# Redesigning a minibinder against a CHRD domain-containing protein from Phenylobacterium sp.

Target sequence: MKMRFAVAAAAAASLLAGQALAADTVLRASLSGAYEKPSRADPRGSGRVKVTIKDEKQVCWDLQTKDLPGATAAHIHRGGPNEAGSVAVALTPPDSNGHSQGCARVTAGVGRDLAADPRGYYVNVHTPAFPAGAIRGQLGN

Starting minibinder sequence: DDDIEEDLIELKWLMTFLVSTPQFPPNPENDGILSAAVAAANRKAIALTRKAIPPLIRRILRKMRKKKRKKKKQ

A model of the two together, with the target as the first chain:
């Protein structure tokens, strides 16, 4: 029977996992209309975002857009590069300078899944001209 | 056919946005003020999305009728 050596290996992994849980996860994306799937997206707007996940329960963002007037909403959505998915985290829309910054509480499942597979999530920004999304970018490290 | 497909993709994106976007009232937790601002922004974006859907549906239906008429003439 393989009982005792398997338990020792699991305990060592648990100790290492505990130490690894101290670090925040930092994700980034570059946003462009070229990445939106409906071909009718903003041809001129762009953006950059930094997303920080804290304790799997808090998501903070710093989003800067350019040439994107009148933004109405910004979100982190579930979905790979060619998918549309549900809103995972709602962000404040960019202001008149194109900037959005803040934090939101999330469930531990959302925080964990976002940290574990960021390429399965994207950030987008909506405008009145492009209600399905004006610019978009996949999250990654 | 490509024109109809593009309109159907847009409709899918708009409907996904409507069914998945939260409309929260203000929450008095730590993020209450930010949650209120987010809820207001989401309500505005939902309203704009609702306004875009009927003309898109009408355009899709018009293109589908044109396609049916061309098939009947063959």
């Amino acid at each position: 029977m393989k009982m005792r050596f398997a338990v020792a290996a699991a305990a060592a992994a648990s100790l290492l996992a505990g130490q690894a849980l101290a670090a925040d996860t930092v994700l980034r994306a570059s946003l462009s209309g070229a990445y939106e799937k409906p071909s009718r997206a903003d041809p001129r707007g762009s953006g950059r975002v930094k997303v920080t996940i804290k304790d799997e329960k808090q998501v903070c963002w710093d989003l800067q857009t350019k040439d994107l007037p009148g933004a109405t909403a910004a979100h982190i959505h579930r979905g790979g590069p060619n998918e549309a998915g549900s809103v995972a985290v709602a962000l404040t829309p960019p202001d008149s300078n194109g900037h959005s910054q803040g934090c939101a509480r999330v469930t531990a499942g959302v925080g964990r899944d976002l940290a574990a597979d960021p390429r399965g999530y994207y950030v987008n920004v909506h405008t009145p001209a492009f209600p399905a999304g004006a610019i978009r970018g996949q999250l990654g490290n | 056919d490509d024109d109809i497909e593009e309109d159907l993709i847009e409709l899918k994106w708009l409907m996904t946005f409507l069914v998945s976007t939260p409309q929260f009232p203000p929450n008095p937790e730590n993020d209450g003020i930010l949650s209120a601002a987010v809820a207001a922004a989401n309500r505005k974006a939902i309203a704009l999305t609702r306004k875009a859907i009927p003309p898109l549906i009408r355009r899709i239906l018009r293109k589908m009728r044109k396609k049916k008429r061309k098939k009947k003439k063959q």

Every structure and every effect on binding described here was computed rather than measured.

## Step 1

With tyrosine in place of Asp7 and isoleucine in place of Ser20, the binder was predicted to bind worse. Both substitutions exchanged small polar groups on its first helix for bulkier, more hydrophobic ones. Neither version docked reliably, so no contact explained the decline, and the starting sequence remained the working design.

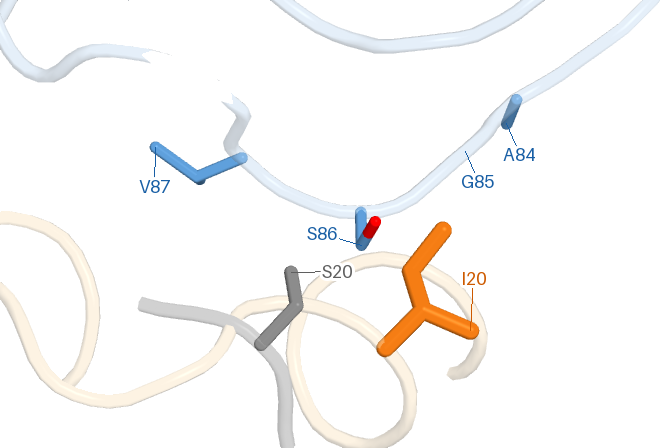
Isoleucine in place of Ser20 near target residues Ala84 to Val87, with the old side chain gray, the new one orange and the target's residues blue. Dashes in these pictures mark polar contacts in a single prediction; the text goes by what most predictions agree on, which may be fewer bonds.

## Step 2

Arginine in place of Glu10 and methionine in place of Leu48 were together predicted to bind worse. One reversed a charge on the first helix, and the other made a hydrophobic side chain on the second more flexible. The binder's placement stayed uncertain, and neither was kept.

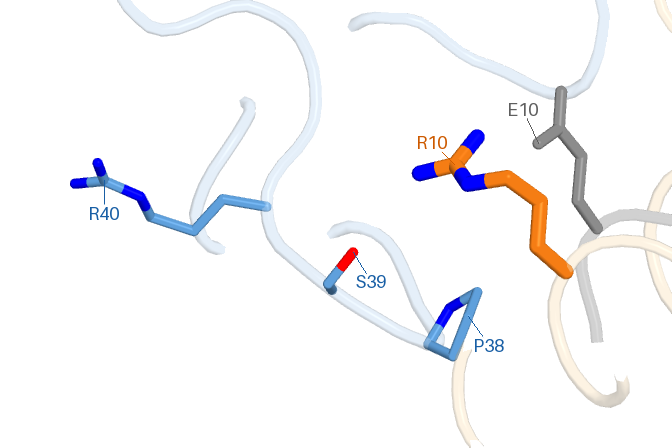
Arginine in place of Glu10, with target Pro38, Ser39 and Arg40.

## Step 3

A variant with lysine in place of Phe17 and leucine in place of Glu29 was predicted to bind worse. The first helix traded an aromatic ring for a positive charge, while the connecting loop lost a negative one. No dependable interface emerged, and the pair was dropped.

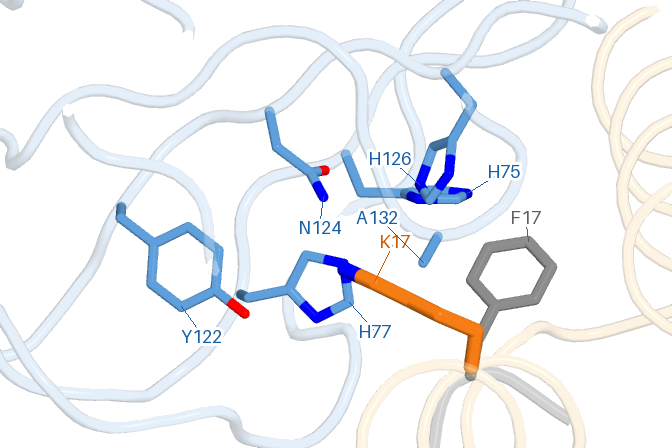
Lysine in place of Phe17, with target His75, His77, Tyr122, Asn124, His126 and Ala132.

## Step 4

Tryptophan in place of Ser20, alongside methionine in place of Leu48, gave a design predicted to bind worse. Position 20 had again lost its small hydroxyl side chain, but without a trustworthy complex neither substitution could be blamed. Both were discarded.

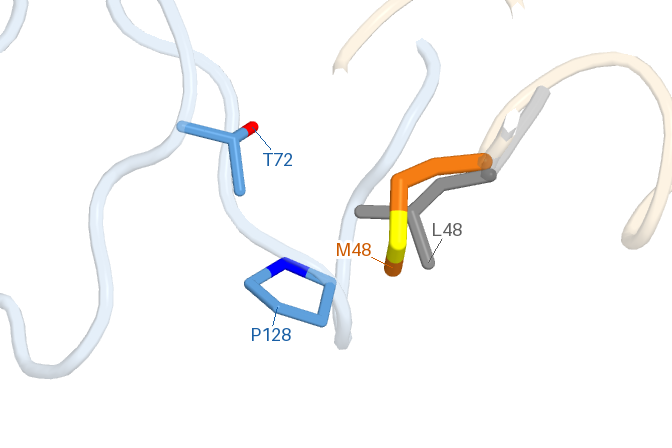
Methionine in place of Leu48, with target Thr72 and Pro128.

## Step 5

With lysine in place of Ala40, the binder was predicted to bind about as well as before. The added charge on the second helix did not settle how it docked, and alanine stayed.

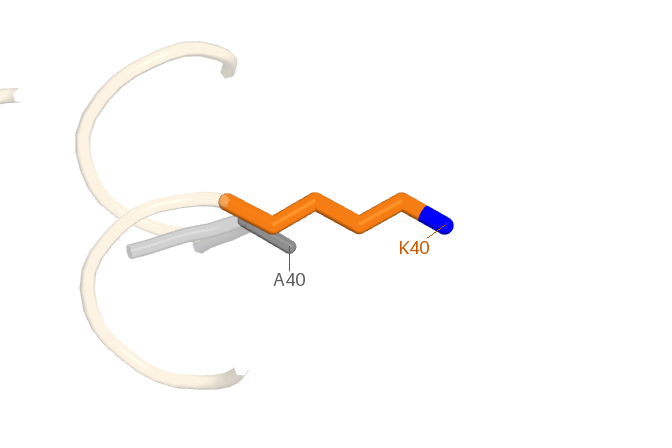
Lysine in place of Ala40, with no target residue close enough to draw.

## Step 6

Glutamine in place of Asp7, tryptophan in place of Leu14, arginine in place of Pro22 and asparagine in place of Leu34 produced a binder predicted to bind worse. The first helix lost a charge and gained bulk, and the loop became more polar. Docking remained ambiguous, and all were set aside.

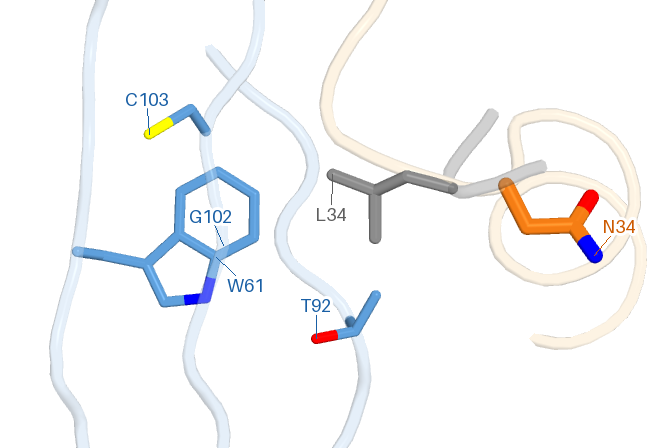
Asparagine in place of Leu34, with target Trp61, Thr92, Gly102 and Cys103.

## Step 7

The combination of glutamine in place of Glu6, tryptophan in place of Asp7, threonine in place of Ala41 and asparagine in place of Ala45 was predicted to bind worse. It removed acidic groups from the first helix and enlarged small residues on the second. No reliable contacts accounted for the result, and the working design stood.

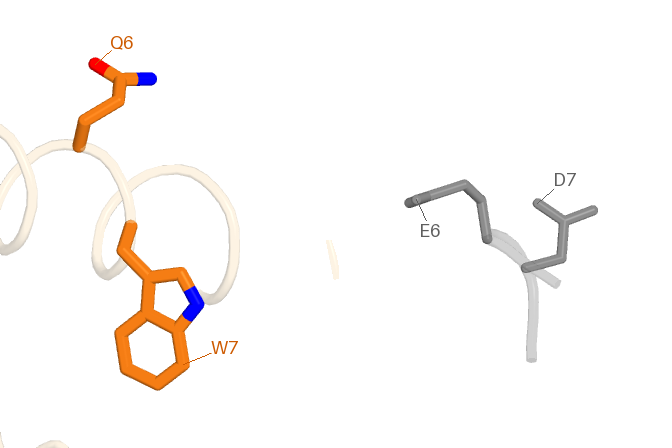
Glutamine in place of Glu6 and tryptophan in place of Asp7, with the old binder laid onto the new pose and no target residue close enough to draw.

## Step 8

Methionine in place of Leu14 left predicted binding essentially unchanged. This conservative exchange on the first helix yielded no well-defined complex and was not adopted.

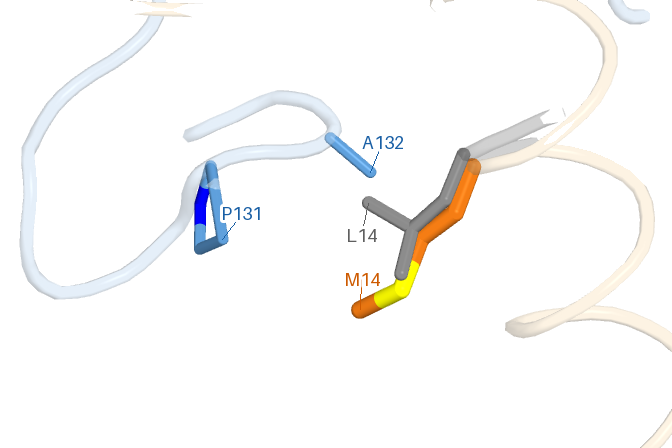
Methionine in place of Leu14, with target Pro131 and Ala132.

## Step 9

Given lysine in place of Leu34 and valine in place of Ala45, the binder was predicted to bind much as before. A charge in the loop and a branched side chain on the second helix left its position unresolved, and neither was retained.

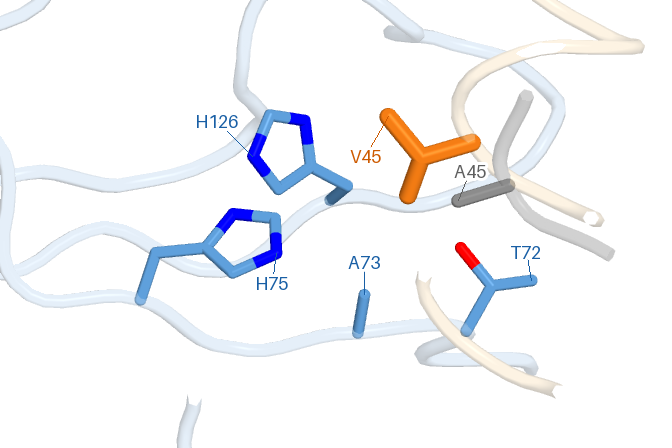
Valine in place of Ala45, with target Thr72, Ala73, His75 and His126.

## Step 10

With methionine in place of Leu14, aspartate in place of Phe17, asparagine in place of Ile33 and arginine in place of Lys44, the binder was predicted to bind far better. It became the working design.

A credible complex appeared for the first time. On the first helix, Met14 rested against target Ala132, while Asp17 only grazed target His77, His126, Pro131 and Ala132. Asn33, in the loop, lay against target Ala104 and Arg105. Arg44, on the second helix, made no consistent contact.

Met14 alone had made little difference in step 8, so the gain apparently required at least one of the others. Exchanging hydrophobic Phe17 and Ile33 for smaller polar residues may have helped the binder settle against the target, but neither was tested alone.

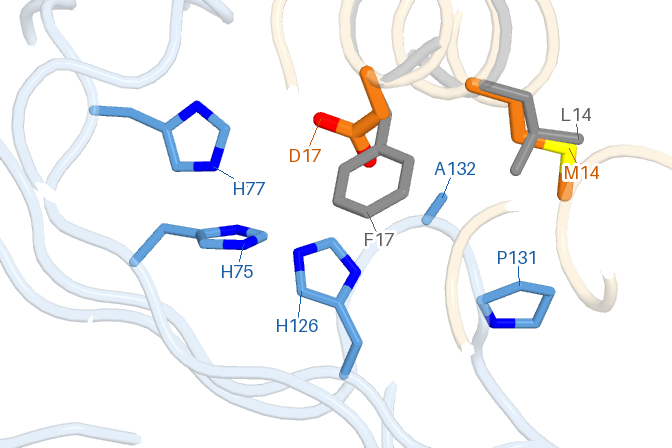
Aspartate in place of Phe17 and methionine in place of Leu14, with target His75, His77, His126, Pro131 and Ala132.

## Step 11

Valine in place of Ile9 and alanine in place of Val38 made a variant predicted to bind worse. Val38, on the second helix, had nestled against target Ala90, Leu91 and Thr92, whereas alanine merely brushed Leu91 and Thr92. Position 9 shifted its faint contact from target Lys37 to Pro38.

Elsewhere, Glu10 lost its salt bridge to target Arg40, and Trp13 its packing against target Glu83. A new backbone hydrogen bond from Asn33 to target Arg105, and packing of Leu48 against target Thr72, evidently did not compensate. Shortening Val38 plausibly cost hydrophobic contact, although Val9 may have contributed. Both were rejected.

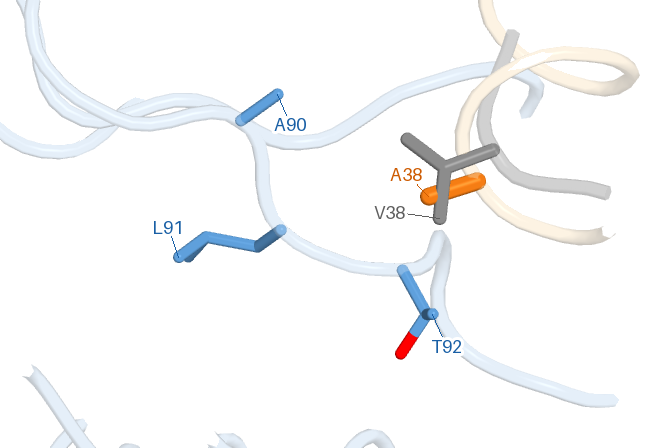
Alanine in place of Val38, with target Ala90, Leu91 and Thr92.

## Step 12

With tyrosine in place of Met14 and tyrosine in place of Phe24, the design was predicted to bind better, and both were carried forward. Methionine had packed against target Ala132 alone, but Tyr14 also covered Pro131. Aromatic rings often stack well on proline, making this a plausible source of the gain. Loop position 24 had no stable target contact before or after, though an indirect effect remained possible.

Glu6 also gained a hydrogen bond to the backbone of target Ser39, and Ile9 packed against target Pro38. Trp13 exchanged packing for a hydrogen bond at target Glu36, while Asn33 loosened from target Arg105.

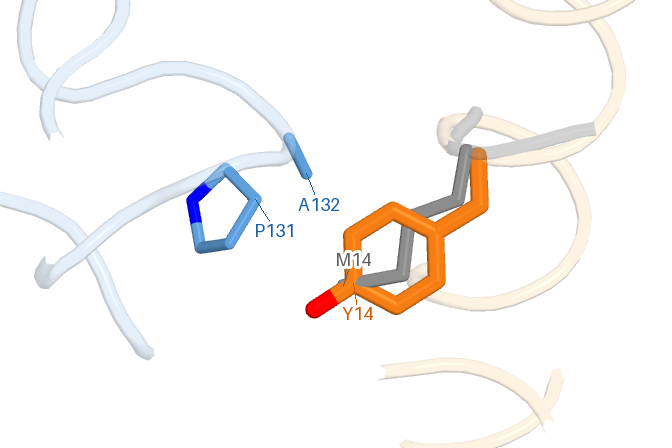
Tyrosine in place of Met14, with target Pro131 and Ala132.

## Step 13

A binder carrying glutamine in place of Ile9, serine in place of Asp17, methionine in place of Asn33 and histidine in place of Asn42 was predicted to bind far worse. It no longer docked reliably and was discarded.

Ile9 had packed against target Lys37 and Pro38, and Asn42, on the second helix, had hydrogen-bonded to target His75. Polar glutamine may have suited the first site poorly, and a histidine ring may have disturbed the geometry of the second. Asp17 and Asn33 had touched the target only lightly, but both had arrived with the defined complex in step 10, so their loss could also have mattered.

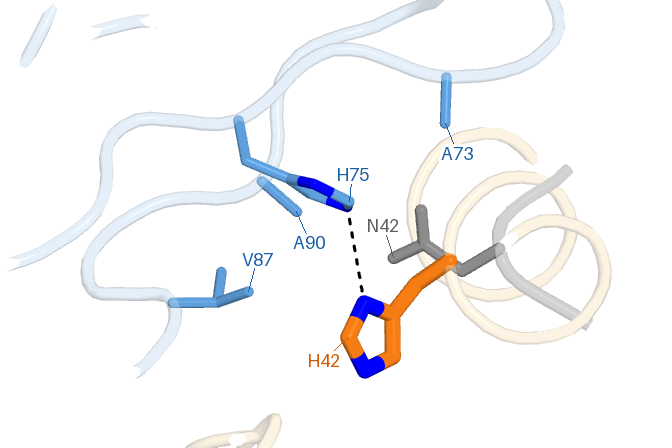
Histidine in place of Asn42, with target Ala73, His75, Val87 and Ala90.

## Step 14

Tyrosine in place of Glu6 and glutamate in place of Ser20 were jointly predicted to bind far worse. Glu6 had hydrogen-bonded to target Ser39, including its backbone. Ser20 had sat against target Ser86 and hydrogen-bonded to the backbone of Val87.

The variant had no dependable placement and was not kept. Serine's short hydroxyl side chain probably suited a close approach to the target backbone. Larger residues there had also accompanied declines in steps 1 and 4, though always with another substitution.

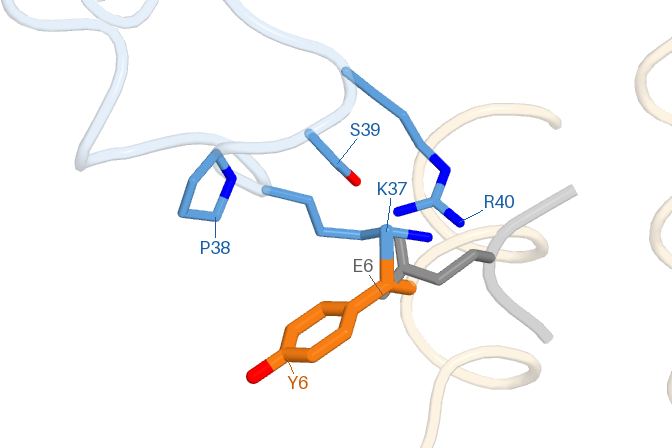
Tyrosine in place of Glu6, with target Lys37, Pro38, Ser39 and Arg40.

## Step 15

Lysine in place of Trp13 was predicted to bind better and entered the working design. Tryptophan had hydrogen-bonded to target Glu36 and spread across Lys37, Pro38, Asn82, Glu83, Ala84 and Ala132. Lysine kept the packing against Pro38, Ala84 and Ala132 and added a hydrogen bond to the Ala132 backbone.

Nearby, Thr16 shifted from target Ala84 to Ser86, Pro22 came to rest on target Ala90, and Ile9 released target Lys37. The gain belonged to this single substitution. A slender chain ending in a hydrogen-bond donor apparently suited the site better than a broad ring, despite touching less of the target.

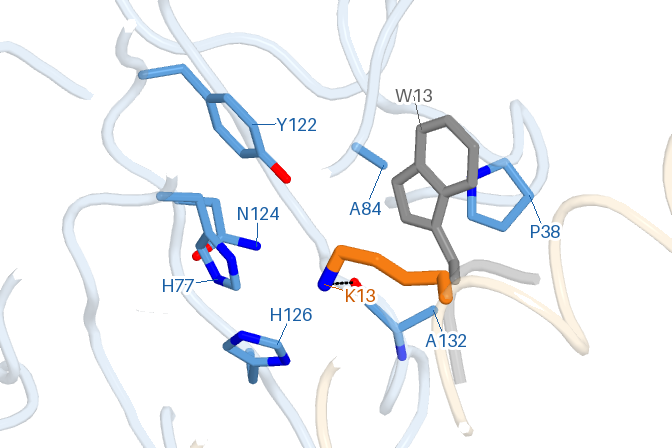
Lysine in place of Trp13, with target Pro38, His77, Ala84, Tyr122, Asn124, His126 and Ala132.

## Step 16

With phenylalanine in place of Lys13 and valine in place of Tyr14, the binder was predicted to bind far worse. Phe13 lay against target Lys37, Pro38, Glu83 and Ala84, much as tryptophan had, but could not supply the hydrogen bond to Ala132. Val14 still touched target Ala132 but no longer reached Pro131.

Ile9 regained target Lys37, and binder Arg59 moved away from the like charge of target Arg40. Those changes apparently did not offset losing the features gained in steps 12 and 15, and both substitutions were rejected.

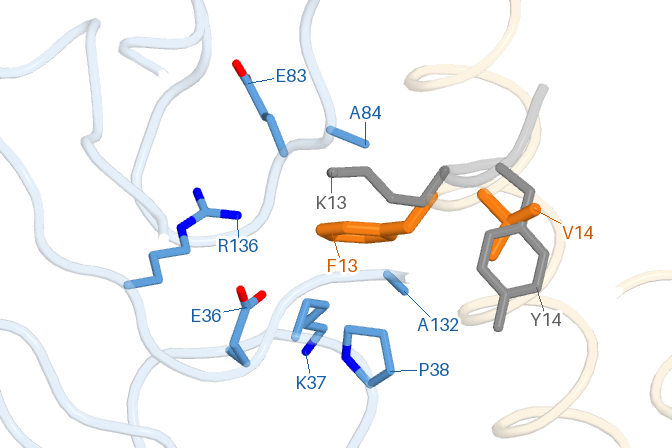
Phenylalanine in place of Lys13 and valine in place of Tyr14, with target Glu36, Lys37, Pro38, Glu83, Ala84, Ala132 and Arg136.

## The resulting design

The best design came from step 15 and was predicted to bind far better than the start, through a well-defined interface. It carried the substituted residues Lys13, Tyr14, Asp17, Tyr24, Asn33 and Arg44.

Final sequence: DDDIEEDLIELKKYMTDLVSTPQYPPNPENDGNLSAAVAAANRRAIALTRKAIPPLIRRILRKMRKKKRKKKKQ

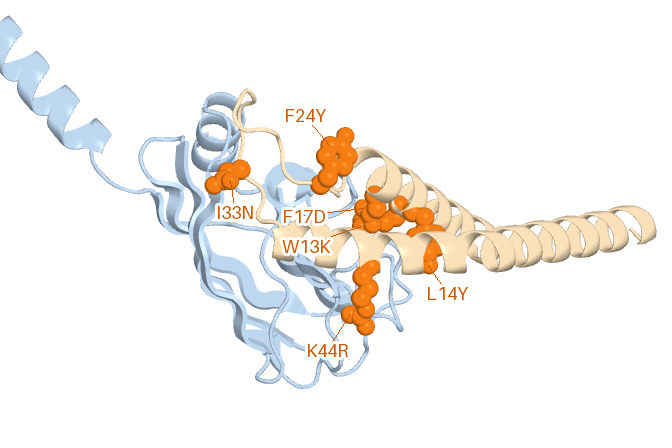
The whole final complex, with the target pale blue, the binder pale orange and side chains that differ from the start as orange spheres.

## What the target wanted from a binder

On the binder's first helix, the predictions favored lysine at position 13, bonding to the backbone of target Ala132, and tyrosine at 14, covering Pro131 and Ala132. They favored keeping acidic residues at 6, 7 and 10: Glu6 hydrogen-bonded to target Ser39, while Asp7 and Glu10 formed salt bridges with target Arg40. Hydrophobic Ile9 met target Pro38, and small hydroxyl residues at 16 and 20 fitted along target Gly85 to Val87.

On the second helix, the predictions favored valine at 38 against target Ala90 to Thr92, and asparagine at 42 bonding to target His75. Ala41, Ala45 and Leu48 added nonpolar packing against target Pro93, Thr72 and Pro128, respectively. Asp17 and loop residue Asn33 were worth retaining, although their contacts did not clearly explain their value.

The predictions argued against aromatic rings at 13, short side chains at 14 or 38, bulk at 20, and removing the acidic groups facing target Ser39 and Arg40. Only the preference for lysine over tryptophan at 13 rested on an isolated substitution, and the rest were inferred from contacts and combined changes.